The target is glutamyl-tRNA synthetase from Bacillales, possibly a single domain of it: MGTQINCALSKEMSYAGEIVPLSEMFFKEMPALGEEEQQVINGEQVPELMTHLFSKLEALEPFEAAEIKKTIKEVQKETGIKGKQLFMPIRVAVTGQMHGPELPNTIEVLGKEKVLNRLKQYK

The starting nanobody, numbered sequentially rather than by an antibody scheme: QVQLVESGGGLVQAGGSLRLSCAASGSIDDFNILGWYRQAPGKQRELVAAINSTGSTNYADSVKGRFTISRDNAKNTVYLQMNSLKPGDTAVYYCNLKQFTRGSVSSYWGQGTQVTVSS

Folding the sequences together gives this model.
Amino acid sequence: MGTQINCALSKEMSYAGEIVPLSEMFFKEMPALGEEEQQVINGEQVPELMTHLFSKLEALEPFEAAEIKKTIKEVQKETGIKGKQLFMPIRVAVTGQMHGPELPNTIEVLGKEKVLNRLKQYK
Amino acid sequence: QVQLVESGGGLVQAGGSLRLSCAASGSIDDFNILGWYRQAPGKQRELVAAINSTGSTNYADSVKGRFTISRDNAKNTVYLQMNSLKPGDTAVYYCNLKQFTRGSVSSYWGQGTQVTVSS
């Protein structure tokens, strides 16, 4: 009885702590950005970041999480953009949210066409 | 680990209908996104239809109004009803179930079932 309750709470807290309903990122056509998200996407580094990332993702085959992760690391090395300044604008651009599942998995799930369309406007 | 087996594919004339089934070896209740994808020769795999745990659906523009995704949790099965089929719907159709856990997304794929629409 207690063990089941503790396991369920731990699972629910980890799952709920990740994000707002994750299905929305998959089903919404274009994320609505709040004020905090707009501040992130308006960072001075974002046009350079998105230009590099867009170009690499456009050419990427296969479009899978492992290769997407490597691609993001290449952008980091080439631009010098790191940490939250790297991954937060990408996350906001593709999901409209500040939090969520692993970014390479998210990008694979959304698919190349949708991701490129969402990144394009921030180049 | 869950196993997914698609069925219901085949050869059909344009204008016809097919119903695809995706039978899961375990409960589908814990999955956040249940979907059908397709891949035609020389093209990338694309989303056809998806349904979430609350019943919300998303369809590719090319199939809206013709295809319907549904789920039966009691039978651990996801369905794709395909009506008014066109030659452009010819592809291998894959069932995909996604589960979100502790900062990751797990995807499970079936083997695929061939759908061929003749003119």

All structures and effects on binding described here are computed predictions, plausible but not measured.

The first variant, N52D+F100G+S104A, scored far below the starting sequence. In that design, N52 in the binder's CDR2 lay against target F27, while in CDR3 F100 rested on target L22 and S104 grazed target N105. The variant could not be placed reliably on the target, and no single substitution could be blamed.

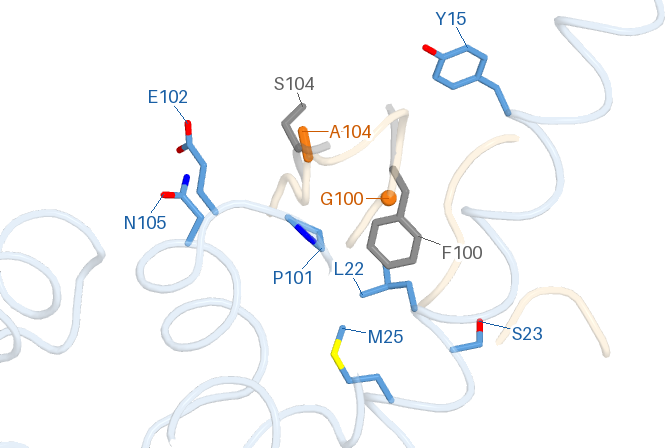
F100G and S104A, with old side chains in gray, new ones in orange and target residues, including L22 and N105, in blue. The close-ups each come from a single predicted structure, whose polar contacts are dashed; the text follows the consensus of the predictions, so the two can differ.

S56Y+F100I+V105N was strongly disfavored by the calculation. Binder S56 in CDR2 had only brushed target F27, whereas F100 and V105 had held CDR3 against target L22 and N105. No dependable binding mode emerged, perhaps because reshaping one nonpolar side chain and making another polar disturbed that loop's fit.

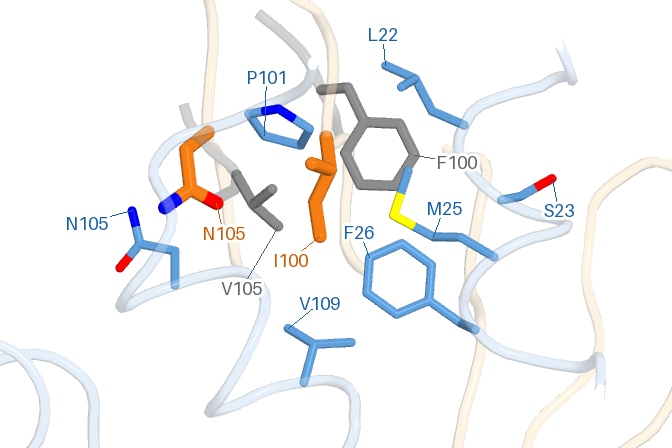
F100I and V105N near target L22, F26, N105 and V109.

For A50T+S56D+R102Q, the predicted effect was strongly negative. Binder A50 in CDR2 had nestled against target F26 and F27, with S56 at the edge of F27, while R102 in CDR3 had no stable partner. The variant's placement was uncertain, but a larger polar group and a negative charge may have suited this aromatic patch poorly.

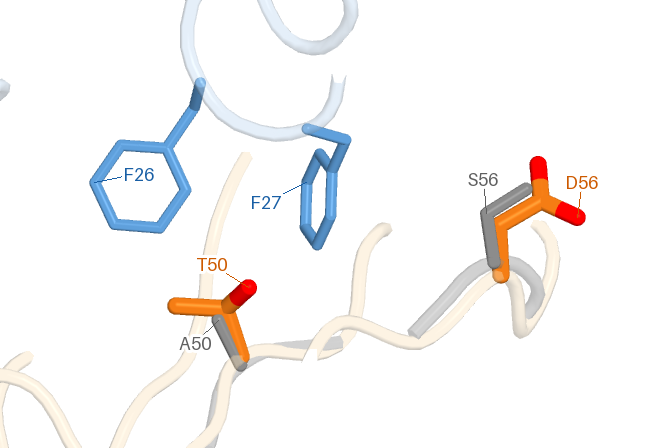
A50T and S56D, laid onto the earlier design's pose, beside target F26 and F27.

S56L scored above the starting sequence. Where serine had skimmed target F27, leucine packed against it, and binder V105 gained contact with target V109. A larger nonpolar side chain probably covered the phenyl ring better. This variant became the parent sequence, the design on which further substitutions were made.

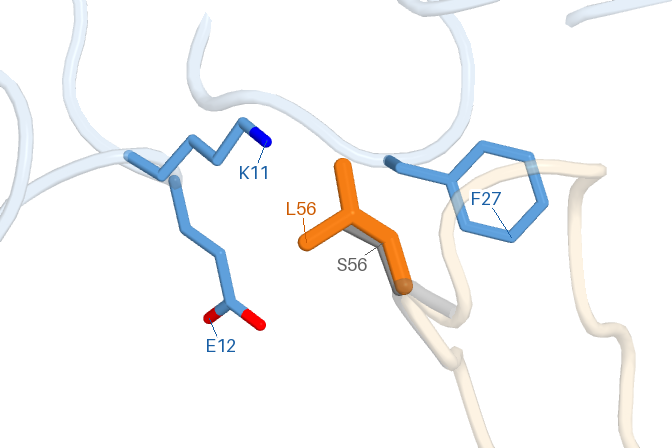
S56L near target K11, E12 and F27, with the old binder laid onto the new pose.

N32E+N58Q+F100G scored about level with the parent sequence and was not kept. In CDR2, N58 had hydrogen-bonded to the backbone of target F26; Q58 bonded to target K114 instead and stayed against F27. G100 gave up packing with target L22, S23 and V109, and position 32 in CDR1 remained peripheral. As the binder shifted, its I33 gained contact with target L22, S23 and F26, possibly offsetting the losses.

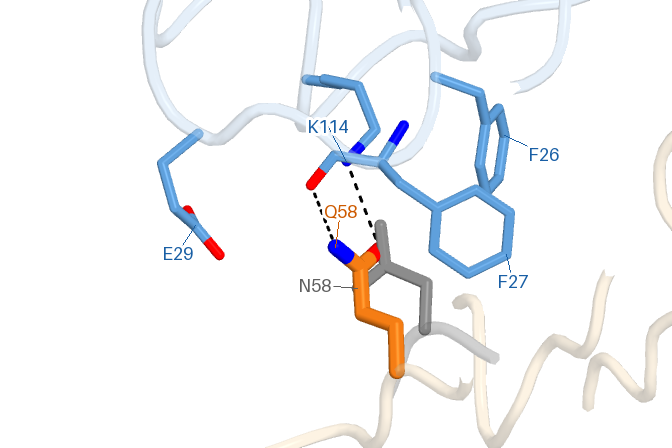
N58Q with target F26, F27 and K114.

The calculation strongly disfavored I51N+N58P+F100G. Binder I51 in CDR2 had hardly reached target F27 and may mainly have supported the nanobody's fold. Proline could not reproduce the N58 side chain's hydrogen bond to target F26, and glycine again removed the F100 ring. Without a reliable model of the complex, these explanations remained tentative.

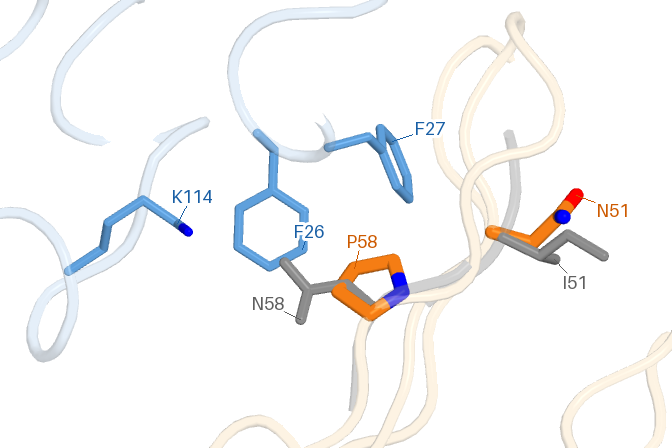
N58P and I51N, laid onto the earlier design's pose, near target F26, F27 and K114.

N52F+N58V+F100M scored far below the parent sequence. Both binder asparagines had lain against target F27, and F100 against target L22, S23 and V109. The variant found no convincing orientation. Its replacements were all nonpolar, which suggests that hydrophobicity alone could not stand in for shape and hydrogen bonding.

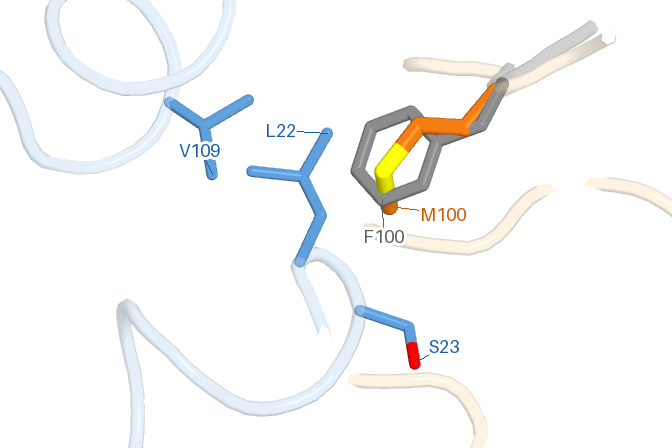
F100M, laid onto the earlier design's pose, beside target L22, S23 and V109.

G103R+V105Y+S107N, all in CDR3, was favored by the calculation. Y105 kept valine's contacts with target N105 and V109 and added packing and a hydrogen bond to target E108. N107 also bonded to E108, which serine had only grazed. R103 lost glycine's backbone bond to target N105 and merely brushed E102.

The pose shifted, giving binder N52 a hydrogen bond to target S23 but costing binder K98 its salt bridge to target E108. Polar groups able to reach that carboxylate plausibly helped, although no substitution was tested alone here. All three entered the parent sequence.

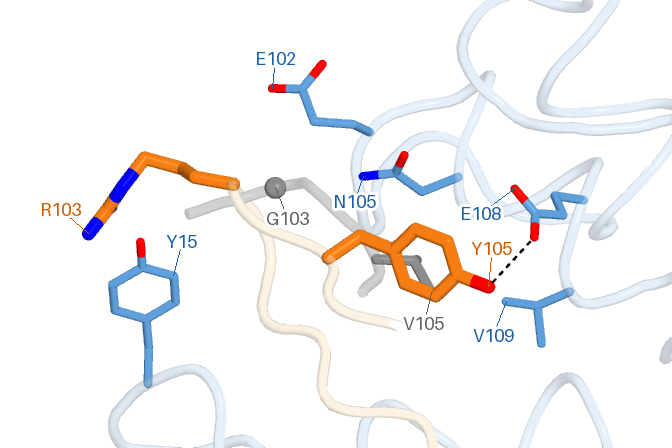
V105Y and G103R near target E102, N105, E108 and V109, with the old binder laid onto the new pose.

The predicted effect of L56R was strongly negative. Leucine had contacted target E24, F27 and K28. Arginine retained E24 and F27 and formed a salt bridge with E24, but lost K28, while binder F100 and R102 left target F26 and L22, respectively. The new charge pair apparently did not compensate in this setting.

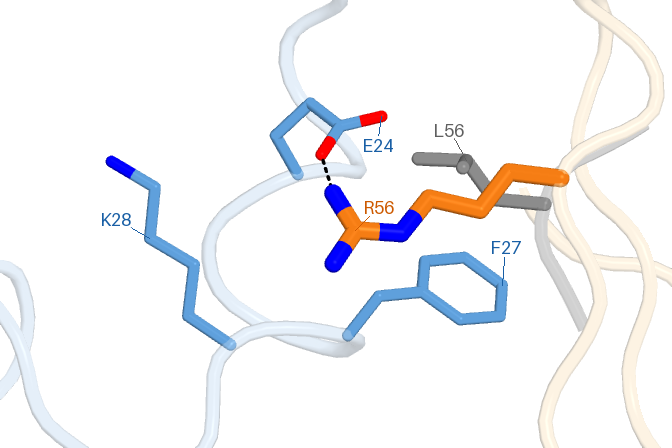
L56R with target E24, F27 and K28.

L34M, in CDR1, scored far below the parent sequence. Neither side chain made lasting contact with the target, yet the binder moved, and its I33 and F100 both lost target F26. The effect was presumably indirect, perhaps through packing inside the nanobody.

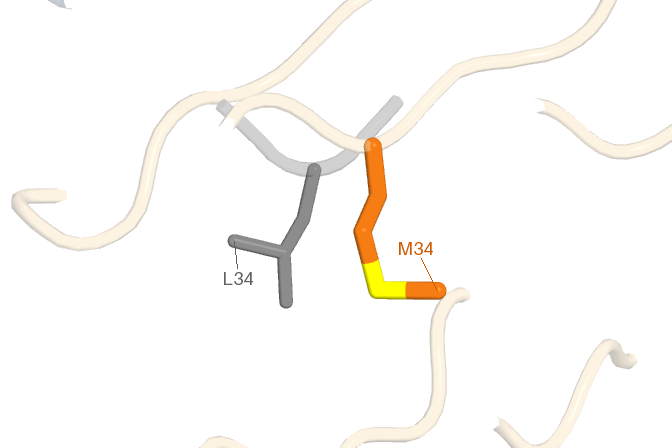
L34M, with no target residue close enough to be drawn.

N52Q+S53D+S104N was heavily disfavored by the calculation. Q52 touched target L22 in place of asparagine's bond to S23 and contact with F27. D53 lost serine's hydrogen bond to target E12, possibly through charge repulsion, and N104 lost a faint contact with target N105. In the shifted pose, binder L56 also left target E24 and F27.

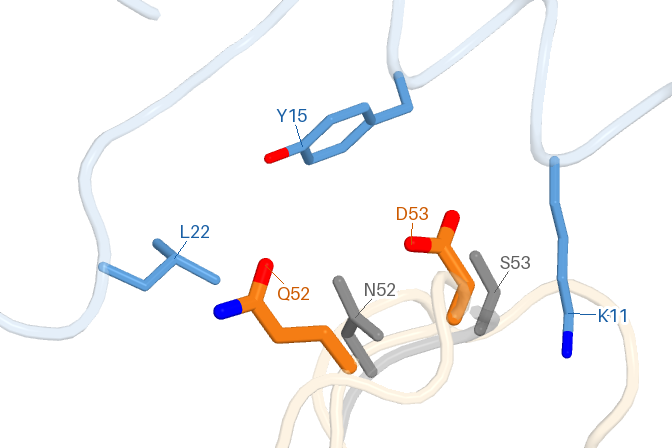
N52Q and S53D near target K11, Y15 and L22, with the old binder laid onto the new pose.

On its own, N52D had a large negative predicted effect. Asparagine had bonded to target S23 and leaned on F27; with aspartate, the binder could not be positioned with confidence. The two side chains are similar in shape, so the added charge or the lost hydrogen-bond donor probably mattered in this parent sequence.

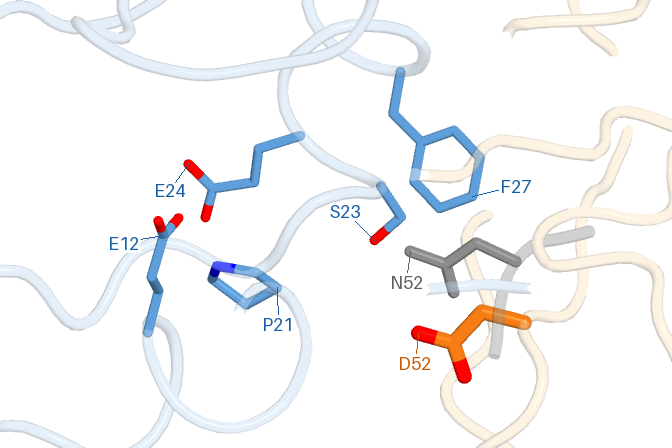
N52D with target S23, E24 and F27.

N107G scored far below the parent sequence. Glycine removed the hydrogen bond to target E108, and binder F100 and R102 lost target F26 and L22, respectively. This single substitution supported a role for the asparagine, though greater loop flexibility could also have contributed.

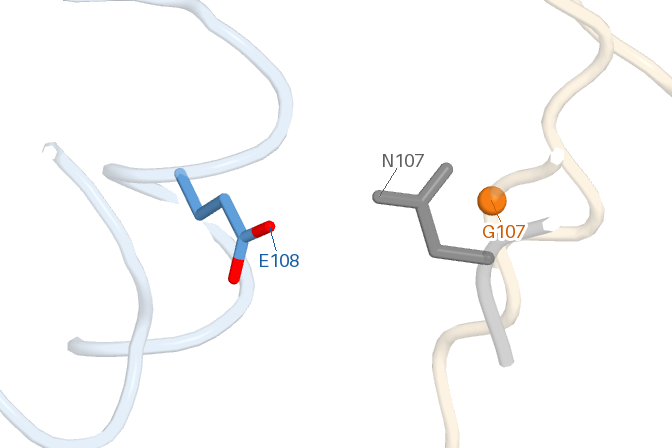
N107G beside target E108.

For I51L+N52D+S104T, the predicted effect was sharply negative. Binder positions 51 and 104 stayed marginal, near target F27 and N105. D52 remained against target F27 but lacked the bond to S23. The pose also moved, separating binder L56 from target E24 and binder K98 from target V109, so the cost may have been spread across the interface.

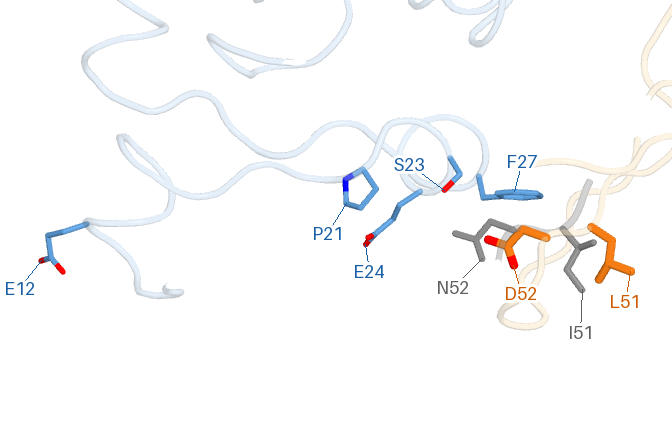
N52D and I51L near target S23, E24 and F27.

L34M+N52D+L56R scored above the parent sequence. D52 kept the hydrogen bond to target S23 and packed against both S23 and F27. R56 lay on target F27 without leucine's contacts to E24 and K28, and M34 still had no steady partner. In a shifted pose, binder A50 and K98 gained target F26 and binder I33 gained target L22, while binder F100 left target L22 and S23.

Each substitution had been strongly disfavored alone in the same parent sequence. Together they may have allowed a different fit, although the contacts did not reveal why. All three were carried forward.

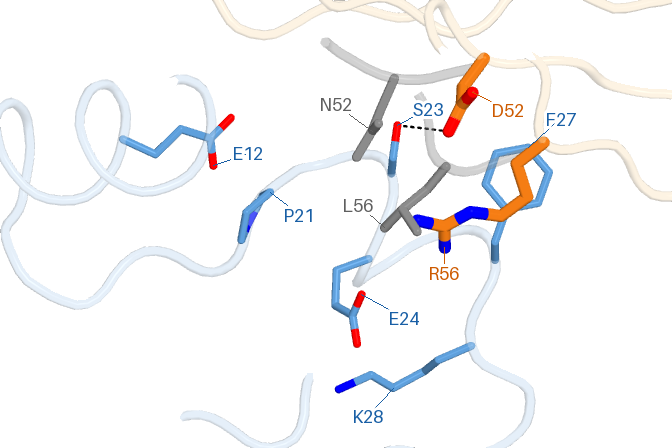
N52D and L56R near target S23, E24, F27 and K28.

The predicted effect of D29S+F31Q+N58E was positive. E58 preserved asparagine's contact with target F27 and added a salt bridge to target K114. In CDR1, S29 gave up a salt bridge to target K11, and Q31 gave up packing against target A8; binder F100 and R103 also left target Y15. The new charge pair may have outweighed these losses, but its contribution was not isolated. This variant became the parent sequence.

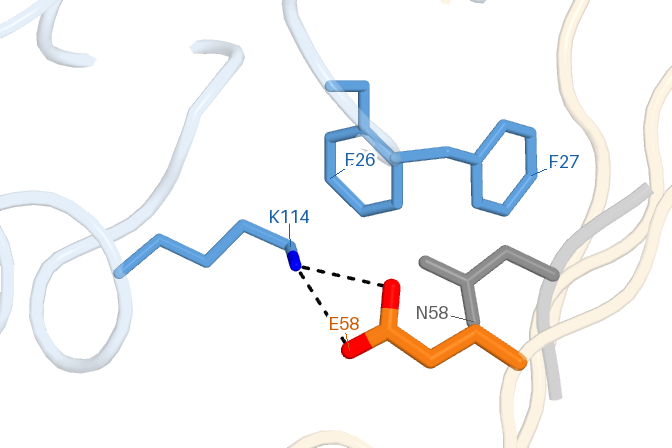
N58E with target F26, F27 and K114.

Y105M was strongly disfavored by the calculation. By then, the binder's tyrosine sat among target L22, M25, P101, T106 and V109. Methionine kept all but T106, and framework residue Q44 gained a hydrogen bond to target E61. A flexible chain probably filled this largely nonpolar site less well than a broad, rigid ring.

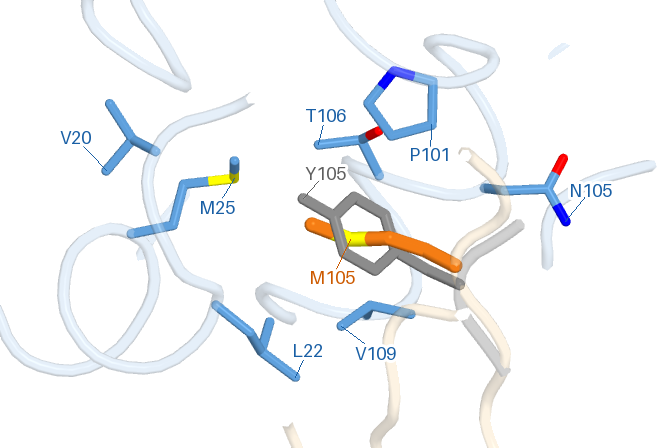
Y105M among target L22, M25, P101, T106 and V109.

The best design overall carried D29S+F31Q+L34M+N52D+S56R+N58E+G103R+V105Y+S107N. It scored far above the starting sequence, and its interface was predicted with confidence.

Its sequence was: QVQLVESGGGLVQAGGSLRLSCAASGSISDQNIMGWYRQAPGKQRELVAAIDSTGRTEYADSVKGRFTISRDNAKNTVYLQMNSLKPGDTAVYYCNLKQFTRRSYSNYWGQGTQVTVSS

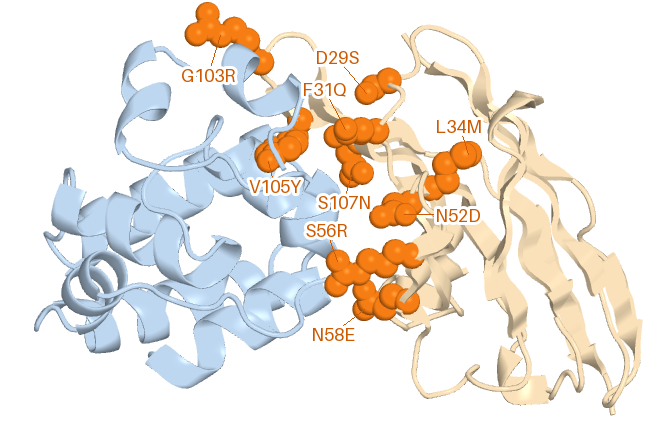
The whole final complex, with the target in pale blue, the binder in pale orange and side chains that differ from the start as orange spheres.

The predictions favored a binder that covered the target's helical F26 and F27. In the best design, binder I33 and the small A50 supplied nonpolar contact with both rings, K98 lay against F26, and D52, R56 and E58 surrounded F27. At binder position 56, a side chain long enough to pack on that ring appeared useful: leucine at first, and arginine only alongside M34 and D52. In CDR3, the calculation preferred tyrosine to methionine at position 105, in the site lined by target L22, M25, P101, T106 and V109, with binder F100 also resting on P101.

Around this nonpolar core, the favored designs had well-matched polar partners: a short hydrogen-bonding side chain at binder position 52 for target S23, glutamate at 58 for target K114, and asparagine at 107 for target E108.

The predictions argued against removing the ring at binder position 105 or the side chain at 107, and against introducing M34, D52 or R56 singly. Larger residues at 52 and replacements of A50 or I51 also appeared only in disfavored variants, though always with other substitutions, so the case for avoiding them was less certain.